# Binding an HPt domain: a minibinder, side chain by side chain

An asparagine, able both to donate and to accept hydrogen bonds, sits beside a greasy patch of phenylalanines on an HPt domain-containing protein from Blautia. This protein is the target, and a 72-residue minibinder lays its second and third helices across that site. Every structure and every effect on binding described here is computed, and none is measured.

Target sequence: MRQRLMDAGINVDTGISRFMGNEGLFLKFLGKFLQDTNFAGLAEAVKKQDVEEAFRCAHTLKGVCGNLSMDELYKLVSVQTEFFREGNIQEGADMMEKVSAVYGRVKEAIEETLP

Starting binder: MNVFERFKAQMEAIIARIPDPEYARGLRLAMESFHAAGLEIEDPEDREGHLNAFVAYSRWYLAQVEREEAAQ

Predicted complex (target, then binder):
């Protein structure tokens, strides 16, 4: 059911539309997100206070979220990316709890939706 | 080569290797849609990031197809 994905902040209609109506391909790409390593890299970079690596991971995650219409996570990571771009590791790190929570909800929704 | 020319070259190489023509057509249509979306992104770094992320996921998709084919 698409409602579970939408409750996690994924704009399913826009996502399918970006894949030209190919729901199967959209869902397959959502499944790949379960294997995406950018959040783990972001979390590690923040722990190390490595602002350049935190920027790279967050910016890549932003691109993935935008491509998959994960609107809620996209908004958070977009703001976080700009903090890291400015070299502001502390403001970006302060967002990790909320980013992690939304990231977890997105992954759970995808796991519950895939066959 | 500009970012769009690189994107298209990378995507065409991926699509050419997909054996199922319906999956290949589906990914080609998605490529055209993401190319059009990229034209609307004003920030050059964001534009490149979105396009590169789509290519990376498309390479993963091809690897899954190739793995299944090799297992037969």

Each variant mutates the running best, initially the starting binder, and is compared with it.

## The rim around target Lys28 and Lys32

Q: What's the verdict on L29F/Y61W?

A: Unfavourable, with much weaker predicted binding. Binder Leu29, on helix 2, rests on target Met20, while Tyr61, on helix 3, lies against target Leu25, Lys28 and Phe29. Both replacements are bulkier and may crowd these spots, but the variant has no reliable modelled position, and neither mutation can be singled out.

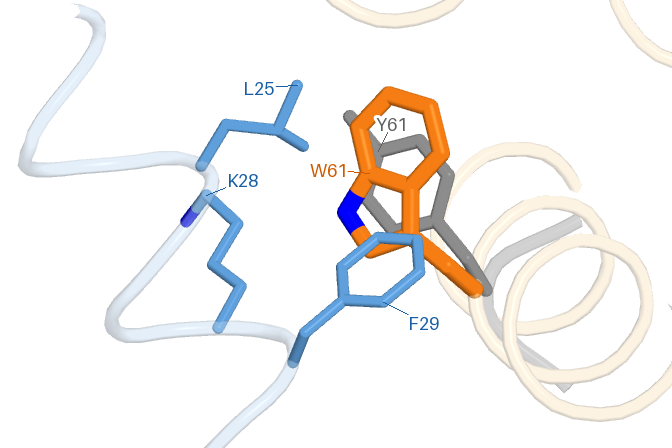
Y61W beside target Leu25, Lys28 and Phe29, with the old side chain in gray, the new one in orange and target residues in blue. In every panel, a dashed line is a polar contact in that particular model; only those that persist from model to model count as bonds in the text.

Q: Would W60Y strengthen how the binder grips the target?

A: No, the predicted grip weakens sharply. Binder Trp60 lies along target Lys28 and Lys32 and hydrogen-bonds to target Gln35. Tyrosine is also aromatic and able to hydrogen-bond, yet with it the binder cannot be placed with confidence.

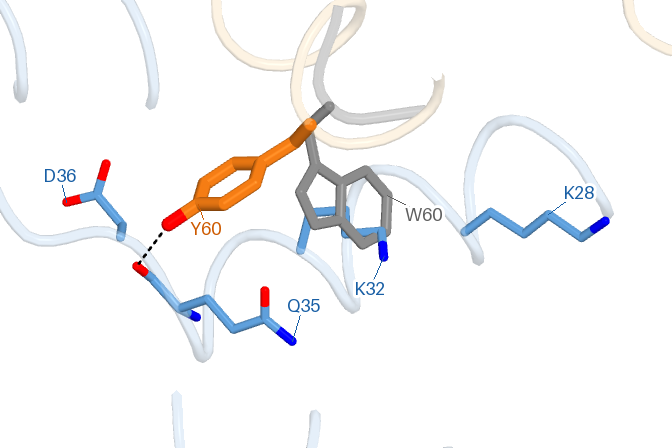
W60Y near target Lys28, Lys32, Gln35 and Asp36.

Q: Does the W60D variant bind more tightly or more loosely than the running best?

A: More tightly, by prediction, and it becomes the running best. Asp60 keeps only the contact with target Lys32, while binder Leu27 newly touches target Phe29. A negative charge may suit the nearby lysines, though no salt bridge appears. The contacts do not explain why aspartate fares so much better than tyrosine.

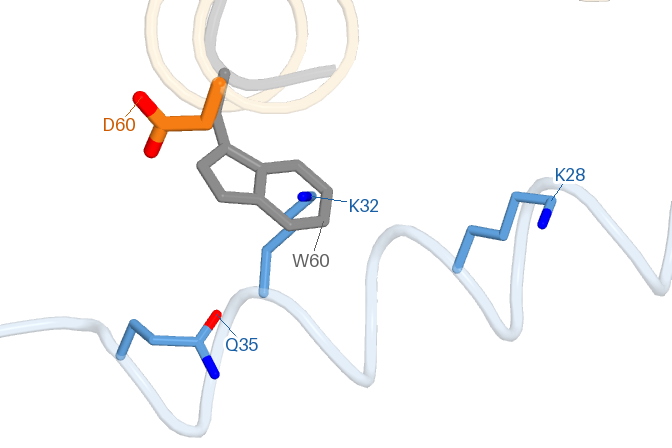
W60D near target Lys28, Lys32 and Gln35.

## The edges of the site

Q: What's the verdict on D46E/D60P?

A: Unfavourable: computed binding falls steeply, and the binder's placement becomes uncertain. In the running best, Asp46 hydrogen-bonds to target His59 and forms a salt bridge with target Lys62, and binder Asp60 touches target Lys32. Glutamate keeps the charge but carries it farther out. Proline lacks a backbone amide hydrogen and may distort helix 3. Either could be responsible.

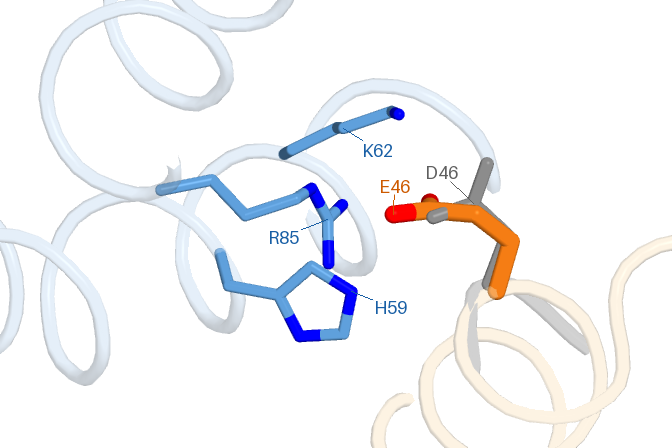
D46E, with the variant laid onto the earlier design's pose, near target His59, Lys62 and Arg85.

Q: Would L27Y/L29F strengthen the binder's grip?

A: No, it is expected to loosen it greatly. On helix 2, Leu27 meets target Phe29 and Leu29 meets target Met20. Rigid rings may fit poorly where the leucines sit, though no dependable complex emerges to show it. Both variants containing L29F do badly, but each has a second mutation.

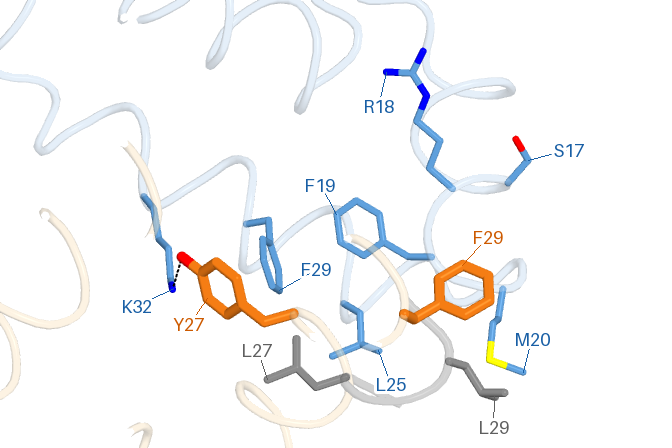
L27Y and L29F among target residues including Phe19, Met20, Leu25 and Phe29.

Q: Could you tell me whether D46Y/Q64L binds more tightly or more loosely than the running best?

A: Far more loosely in the prediction, with no settled binding position. Tyrosine cannot replace the salt bridge from binder Asp46 to target Lys62, and it may also disturb the hydrogen bond to target His59. Binder Gln64 only grazes target Lys32, so position 46 is the likelier cause, although it is not tested alone.

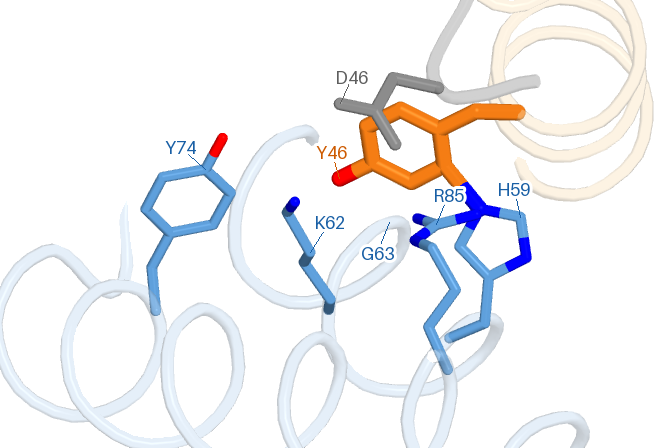
D46Y near target His59, Lys62, Gly63, Tyr74 and Arg85.

Q: What's the verdict on D60L/Y61E?

A: Favourable: predicted binding improves, and both mutations are carried forward. Leu60 touches target Lys32, as the aspartate does. Glu61 keeps the tyrosine's contacts with target Lys28 and Phe29 and adds packing and a salt bridge to Lys32. It gives up target Leu25, which binder Tyr23 now reaches. Lysine has a greasy stem and a charged tip, so a leucine beside a glutamate plausibly suits both parts.

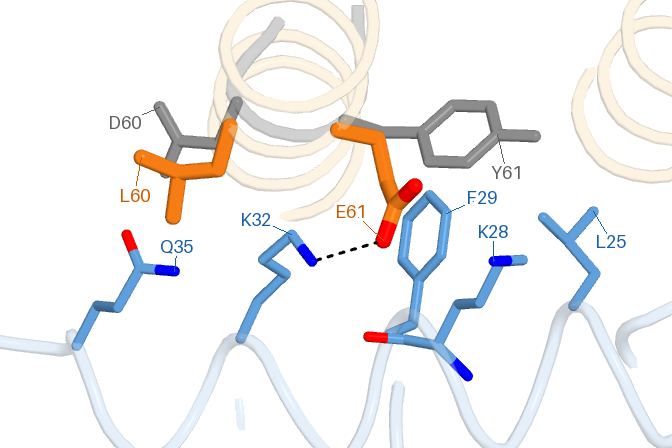
D60L and Y61E near target Leu25, Lys28, Phe29, Lys32 and Gln35.

## Target Phe19, Phe29 and their neighbours

Q: Would F34L strengthen the binder's hold?

A: No, it weakens the modelled hold. Binder Phe34, on helix 2, presses against target Arg18, Phe19 and Asn67. Leucine loses Phe19 and only brushes the other two. This suggests that being hydrophobic is not enough here, and that the reach and flat face of a ring matter.

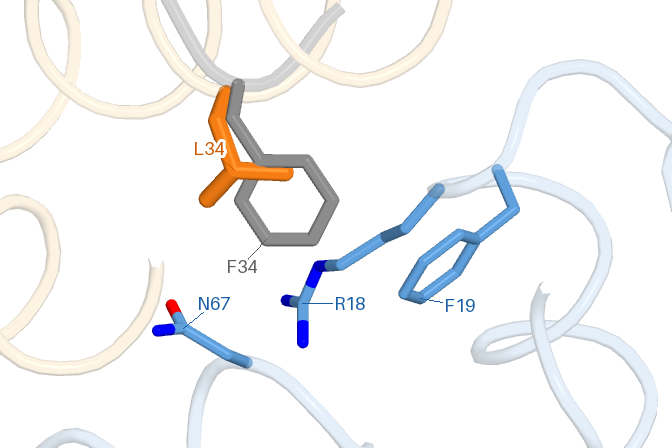
F34L beside target Arg18, Phe19 and Asn67.

Q: Does S58A/Q64E bind more tightly or more loosely than the running best?

A: Neither; it is predicted to bind about as well, and it is not kept. Binder position 58 hardly reaches target Phe29 as either serine or alanine. Glu64 turns a glancing contact with target Lys32 into a salt bridge. That may add little because binder Glu61 already pairs with this lysine, and water competes for exposed charges.

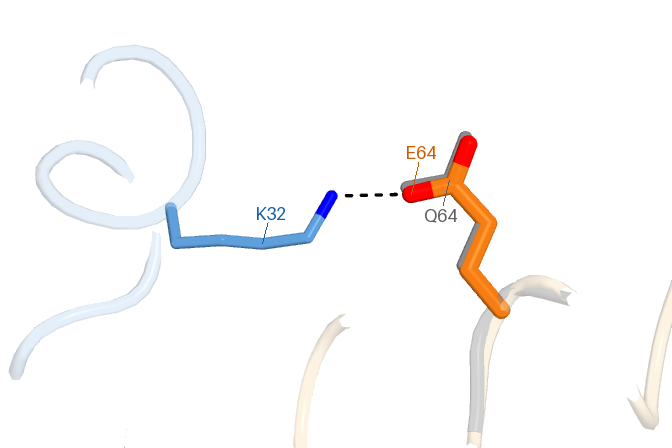
Q64E beside target Lys32.

Q: What's the verdict on F54V/E61W?

A: Unfavourable, with far weaker computed binding and no trustworthy arrangement of the two proteins. Binder Phe54 lies against target Phe19 and Phe29, and valine offers those rings much less surface. Tryptophan at binder position 61 adds bulk and removes the charge that pairs with target Lys32. Both changes may contribute.

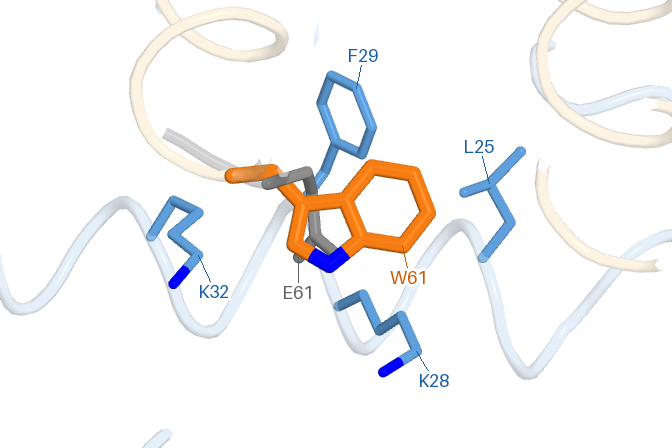
E61W near target Leu25, Lys28, Phe29 and Lys32.

Q: Would Y57R/E61D strengthen how the binder grips the target?

A: No, the predicted grip is much weaker, and where the binder sits is unclear. Binder Tyr57 nestles among target Phe29, Lys32, Phe33, Val64 and Leu68 and hydrogen-bonds to target Asp36. Arginine would bring a positive charge into this largely greasy pocket, next to a lysine. Aspartate at 61 keeps its charge but may reach target Lys32 less easily than glutamate. The two effects cannot be separated.

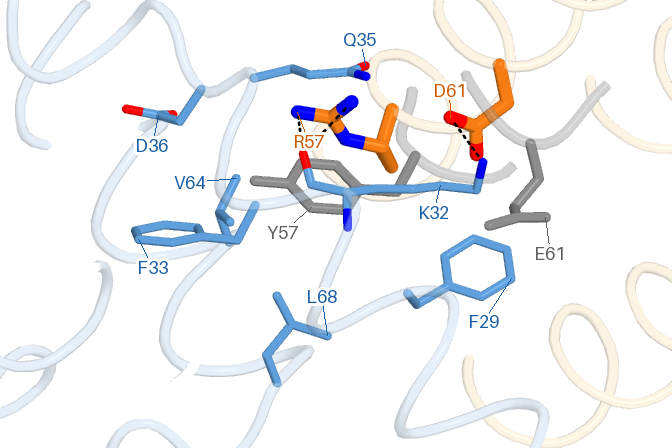
Y57R and E61D among target residues including Phe29, Lys32, Phe33, Asp36 and Val64.

## Around target Asn67

Q: Would you tell me whether H50L binds more tightly or more loosely than the running best?

A: Much more loosely, according to the prediction. Binder His50, on helix 3, lies over target Gly63 and Gly66 and hydrogen-bonds to target Asn67 through both side chain and backbone. Leucine touches Asn67 and keeps the backbone bond, but loses the side-chain bond and the glycine contacts. Farther along, binder Glu61 slips off target Lys28 and Phe29. A flat, polar ring appears to suit this spot far better than a branched hydrocarbon.

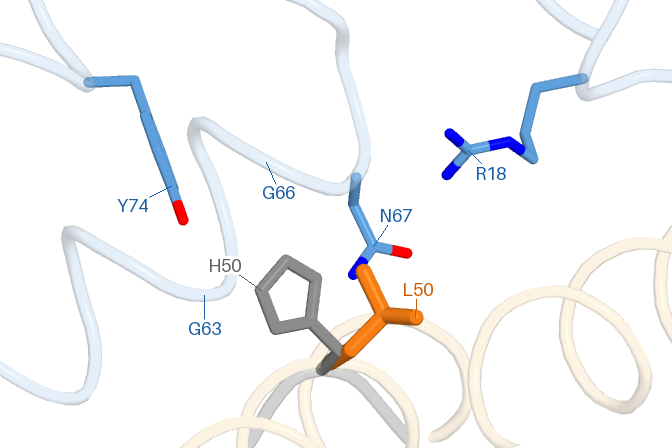
H50L near target Arg18, Gly63, Gly66, Asn67 and Tyr74.

Q: What's the verdict on F54V alone?

A: Unfavourable, with weaker modelled binding. Where phenylalanine meets both target Phe19 and Phe29, valine merely skims target Phe29 and Asn67, and binder Ala53 loses touch with target Gly63. The smaller side chain probably leaves the aromatic patch underfilled. The loss is milder than with F54V/E61W, which implies that E61W adds harm in that pair.

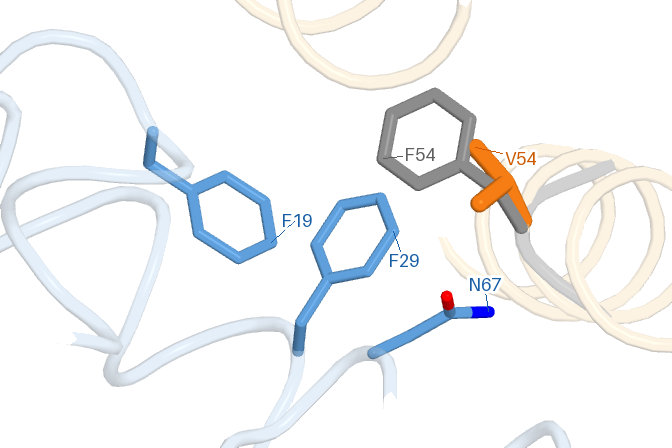
F54V beside target Phe19, Phe29 and Asn67.

Q: Would H50K/F54E tighten the binder's grip?

A: No, expected binding drops greatly, leaving no credible complex to inspect. Lysine replaces the ring that bonds to target Asn67 with a flexible charged chain. Glutamate would face target Phe19 and Phe29, where shedding water from a charge is likely to be costly. Both positions also suffer when mutated singly.

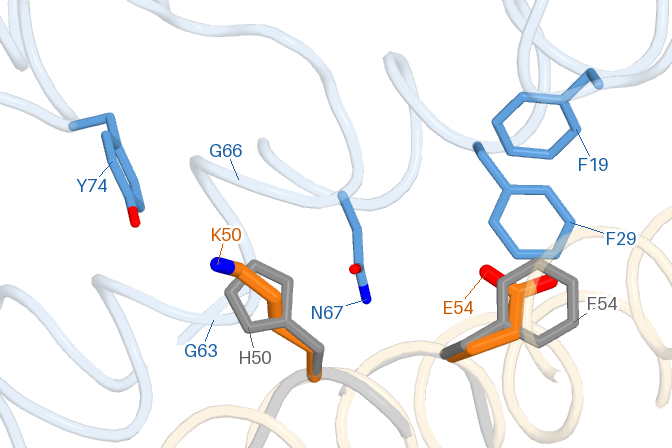
H50K and F54E, with the variant laid onto the earlier design's pose, near target Phe19, Phe29, Gly63, Gly66 and Asn67.

## The flanks at target Arg18 and Arg85

Q: Does S33I/F34S bind more tightly or more loosely than the running best?

A: Far more loosely, as computed, and the binder's position is left in doubt. Binder Ser33 hydrogen-bonds to the backbone of target Arg18 and touches target Met20, and isoleucine has no hydroxyl for that bond. Serine at 34 removes the ring that covers target Arg18, Phe19 and Asn67. The result agrees with F34L, but the share due to S33I is unknown.

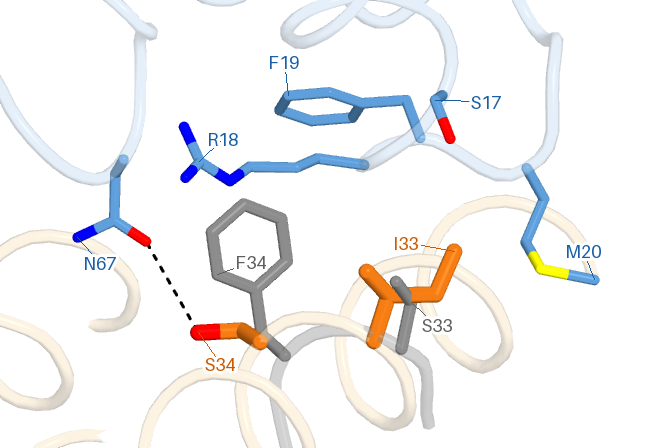
S33I and F34S near target Ser17, Arg18, Phe19, Met20 and Asn67.

Q: What's the verdict on E45R/L60V?

A: Unfavourable: predicted binding weakens. Binder Glu45 forms a salt bridge with target Arg85, whereas arginine sets one positive charge beside another. Val60 still touches target Lys32, and binder Glu61 gains a salt bridge with target Lys28 while losing contact with target Phe29. Repulsion is a plausible cause, though the valine may contribute.

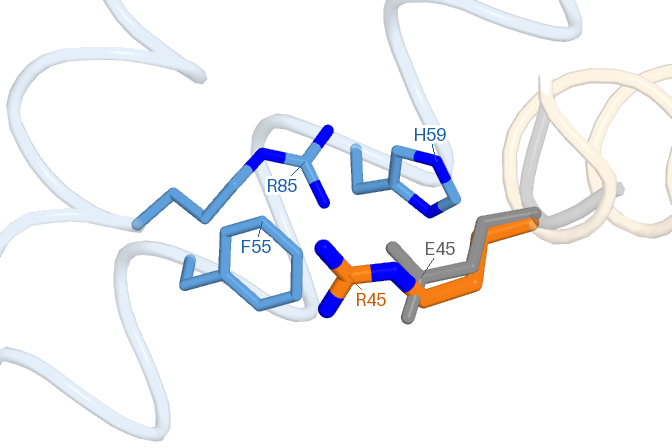
E45R near target Phe55, His59 and Arg85.

Q: Would F34W/A37Q strengthen how the binder grips the target?

A: Yes, it strengthens predicted binding, and both mutations are kept. Trp34 retains the contacts with target Arg18, Phe19 and Asn67 and adds a hydrogen bond to Asn67, which a phenylalanine ring cannot offer. Gln37 rests on target Arg18, whereas alanine makes no lasting contact. Binder His50 shifts its packing from target Gly63 and Gly66 to Asn67, and binder Phe54 gains a backbone hydrogen bond to that asparagine. Fuller coverage of Asn67 and Arg18 may explain the gain, with the credit belonging to the pair.

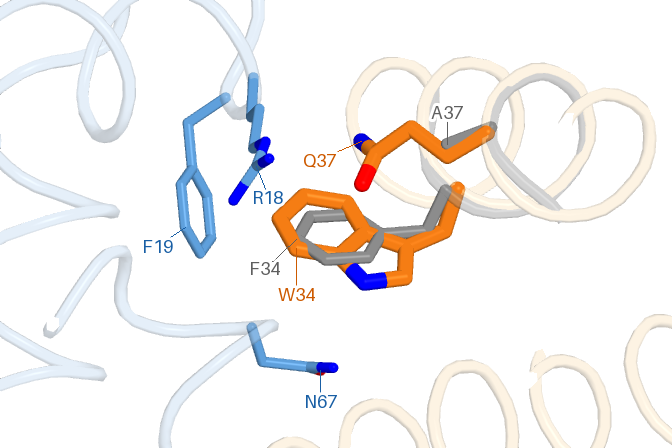
F34W and A37Q beside target Arg18, Phe19 and Asn67.

## The whole interface

The best design overall carries F34W/A37Q/W60L/Y61E relative to the start. It is predicted to bind far better than the starting binder, and its interface is modelled with confidence.

Final binder: MNVFERFKAQMEAIIARIPDPEYARGLRLAMESWHAQGLEIEDPEDREGHLNAFVAYSRLELAQVEREEAAQ

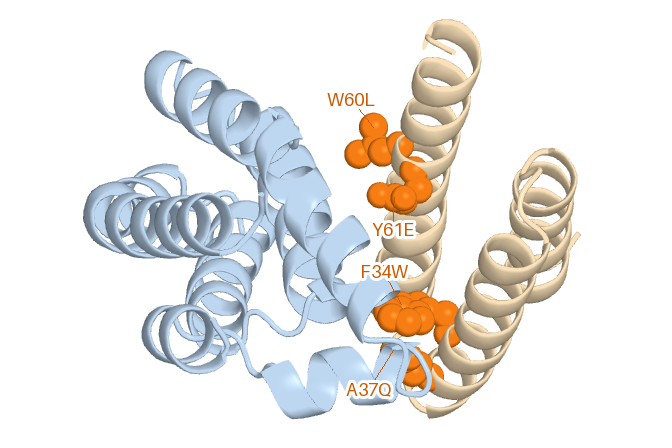
The final complex, with the target in pale blue, the binder in pale orange and the side chains that differ from the start as orange spheres.

At the centre, the predictions favour large rings over the target's phenylalanines: binder Trp34 on target Phe19, Phe54 against target Phe19 and Phe29, and Tyr57 against target Phe29 and Phe33. Where the target offers a polar partner, they favour a ring that can also hydrogen-bond, as binder Trp34 and His50 do with target Asn67, and Tyr57 does with target Asp36.

Around the edge, they favour acidic side chains facing the target's positive ones: binder Glu45 with target Arg85, Asp46 with target Lys62, and Glu61, alongside Leu60, with target Lys32. On helix 2, Ser33 and Gln37 meet target Arg18, while Leu27 and Leu29 supply aliphatic packing. Many of these preferences rest on paired mutations, and the most direct evidence for the central rings is at binder positions 34, 50 and 54.

The predictions argue against shrinking those rings, replacing them with charged side chains, or facing target Arg85 with a positive charge. Tyrosine at binder position 60 fares badly, as do variants with proline there, tryptophan at 61, or rings at 27 and 29. A further acid aimed at target Lys32, once that lysine has a partner, brings no evident gain.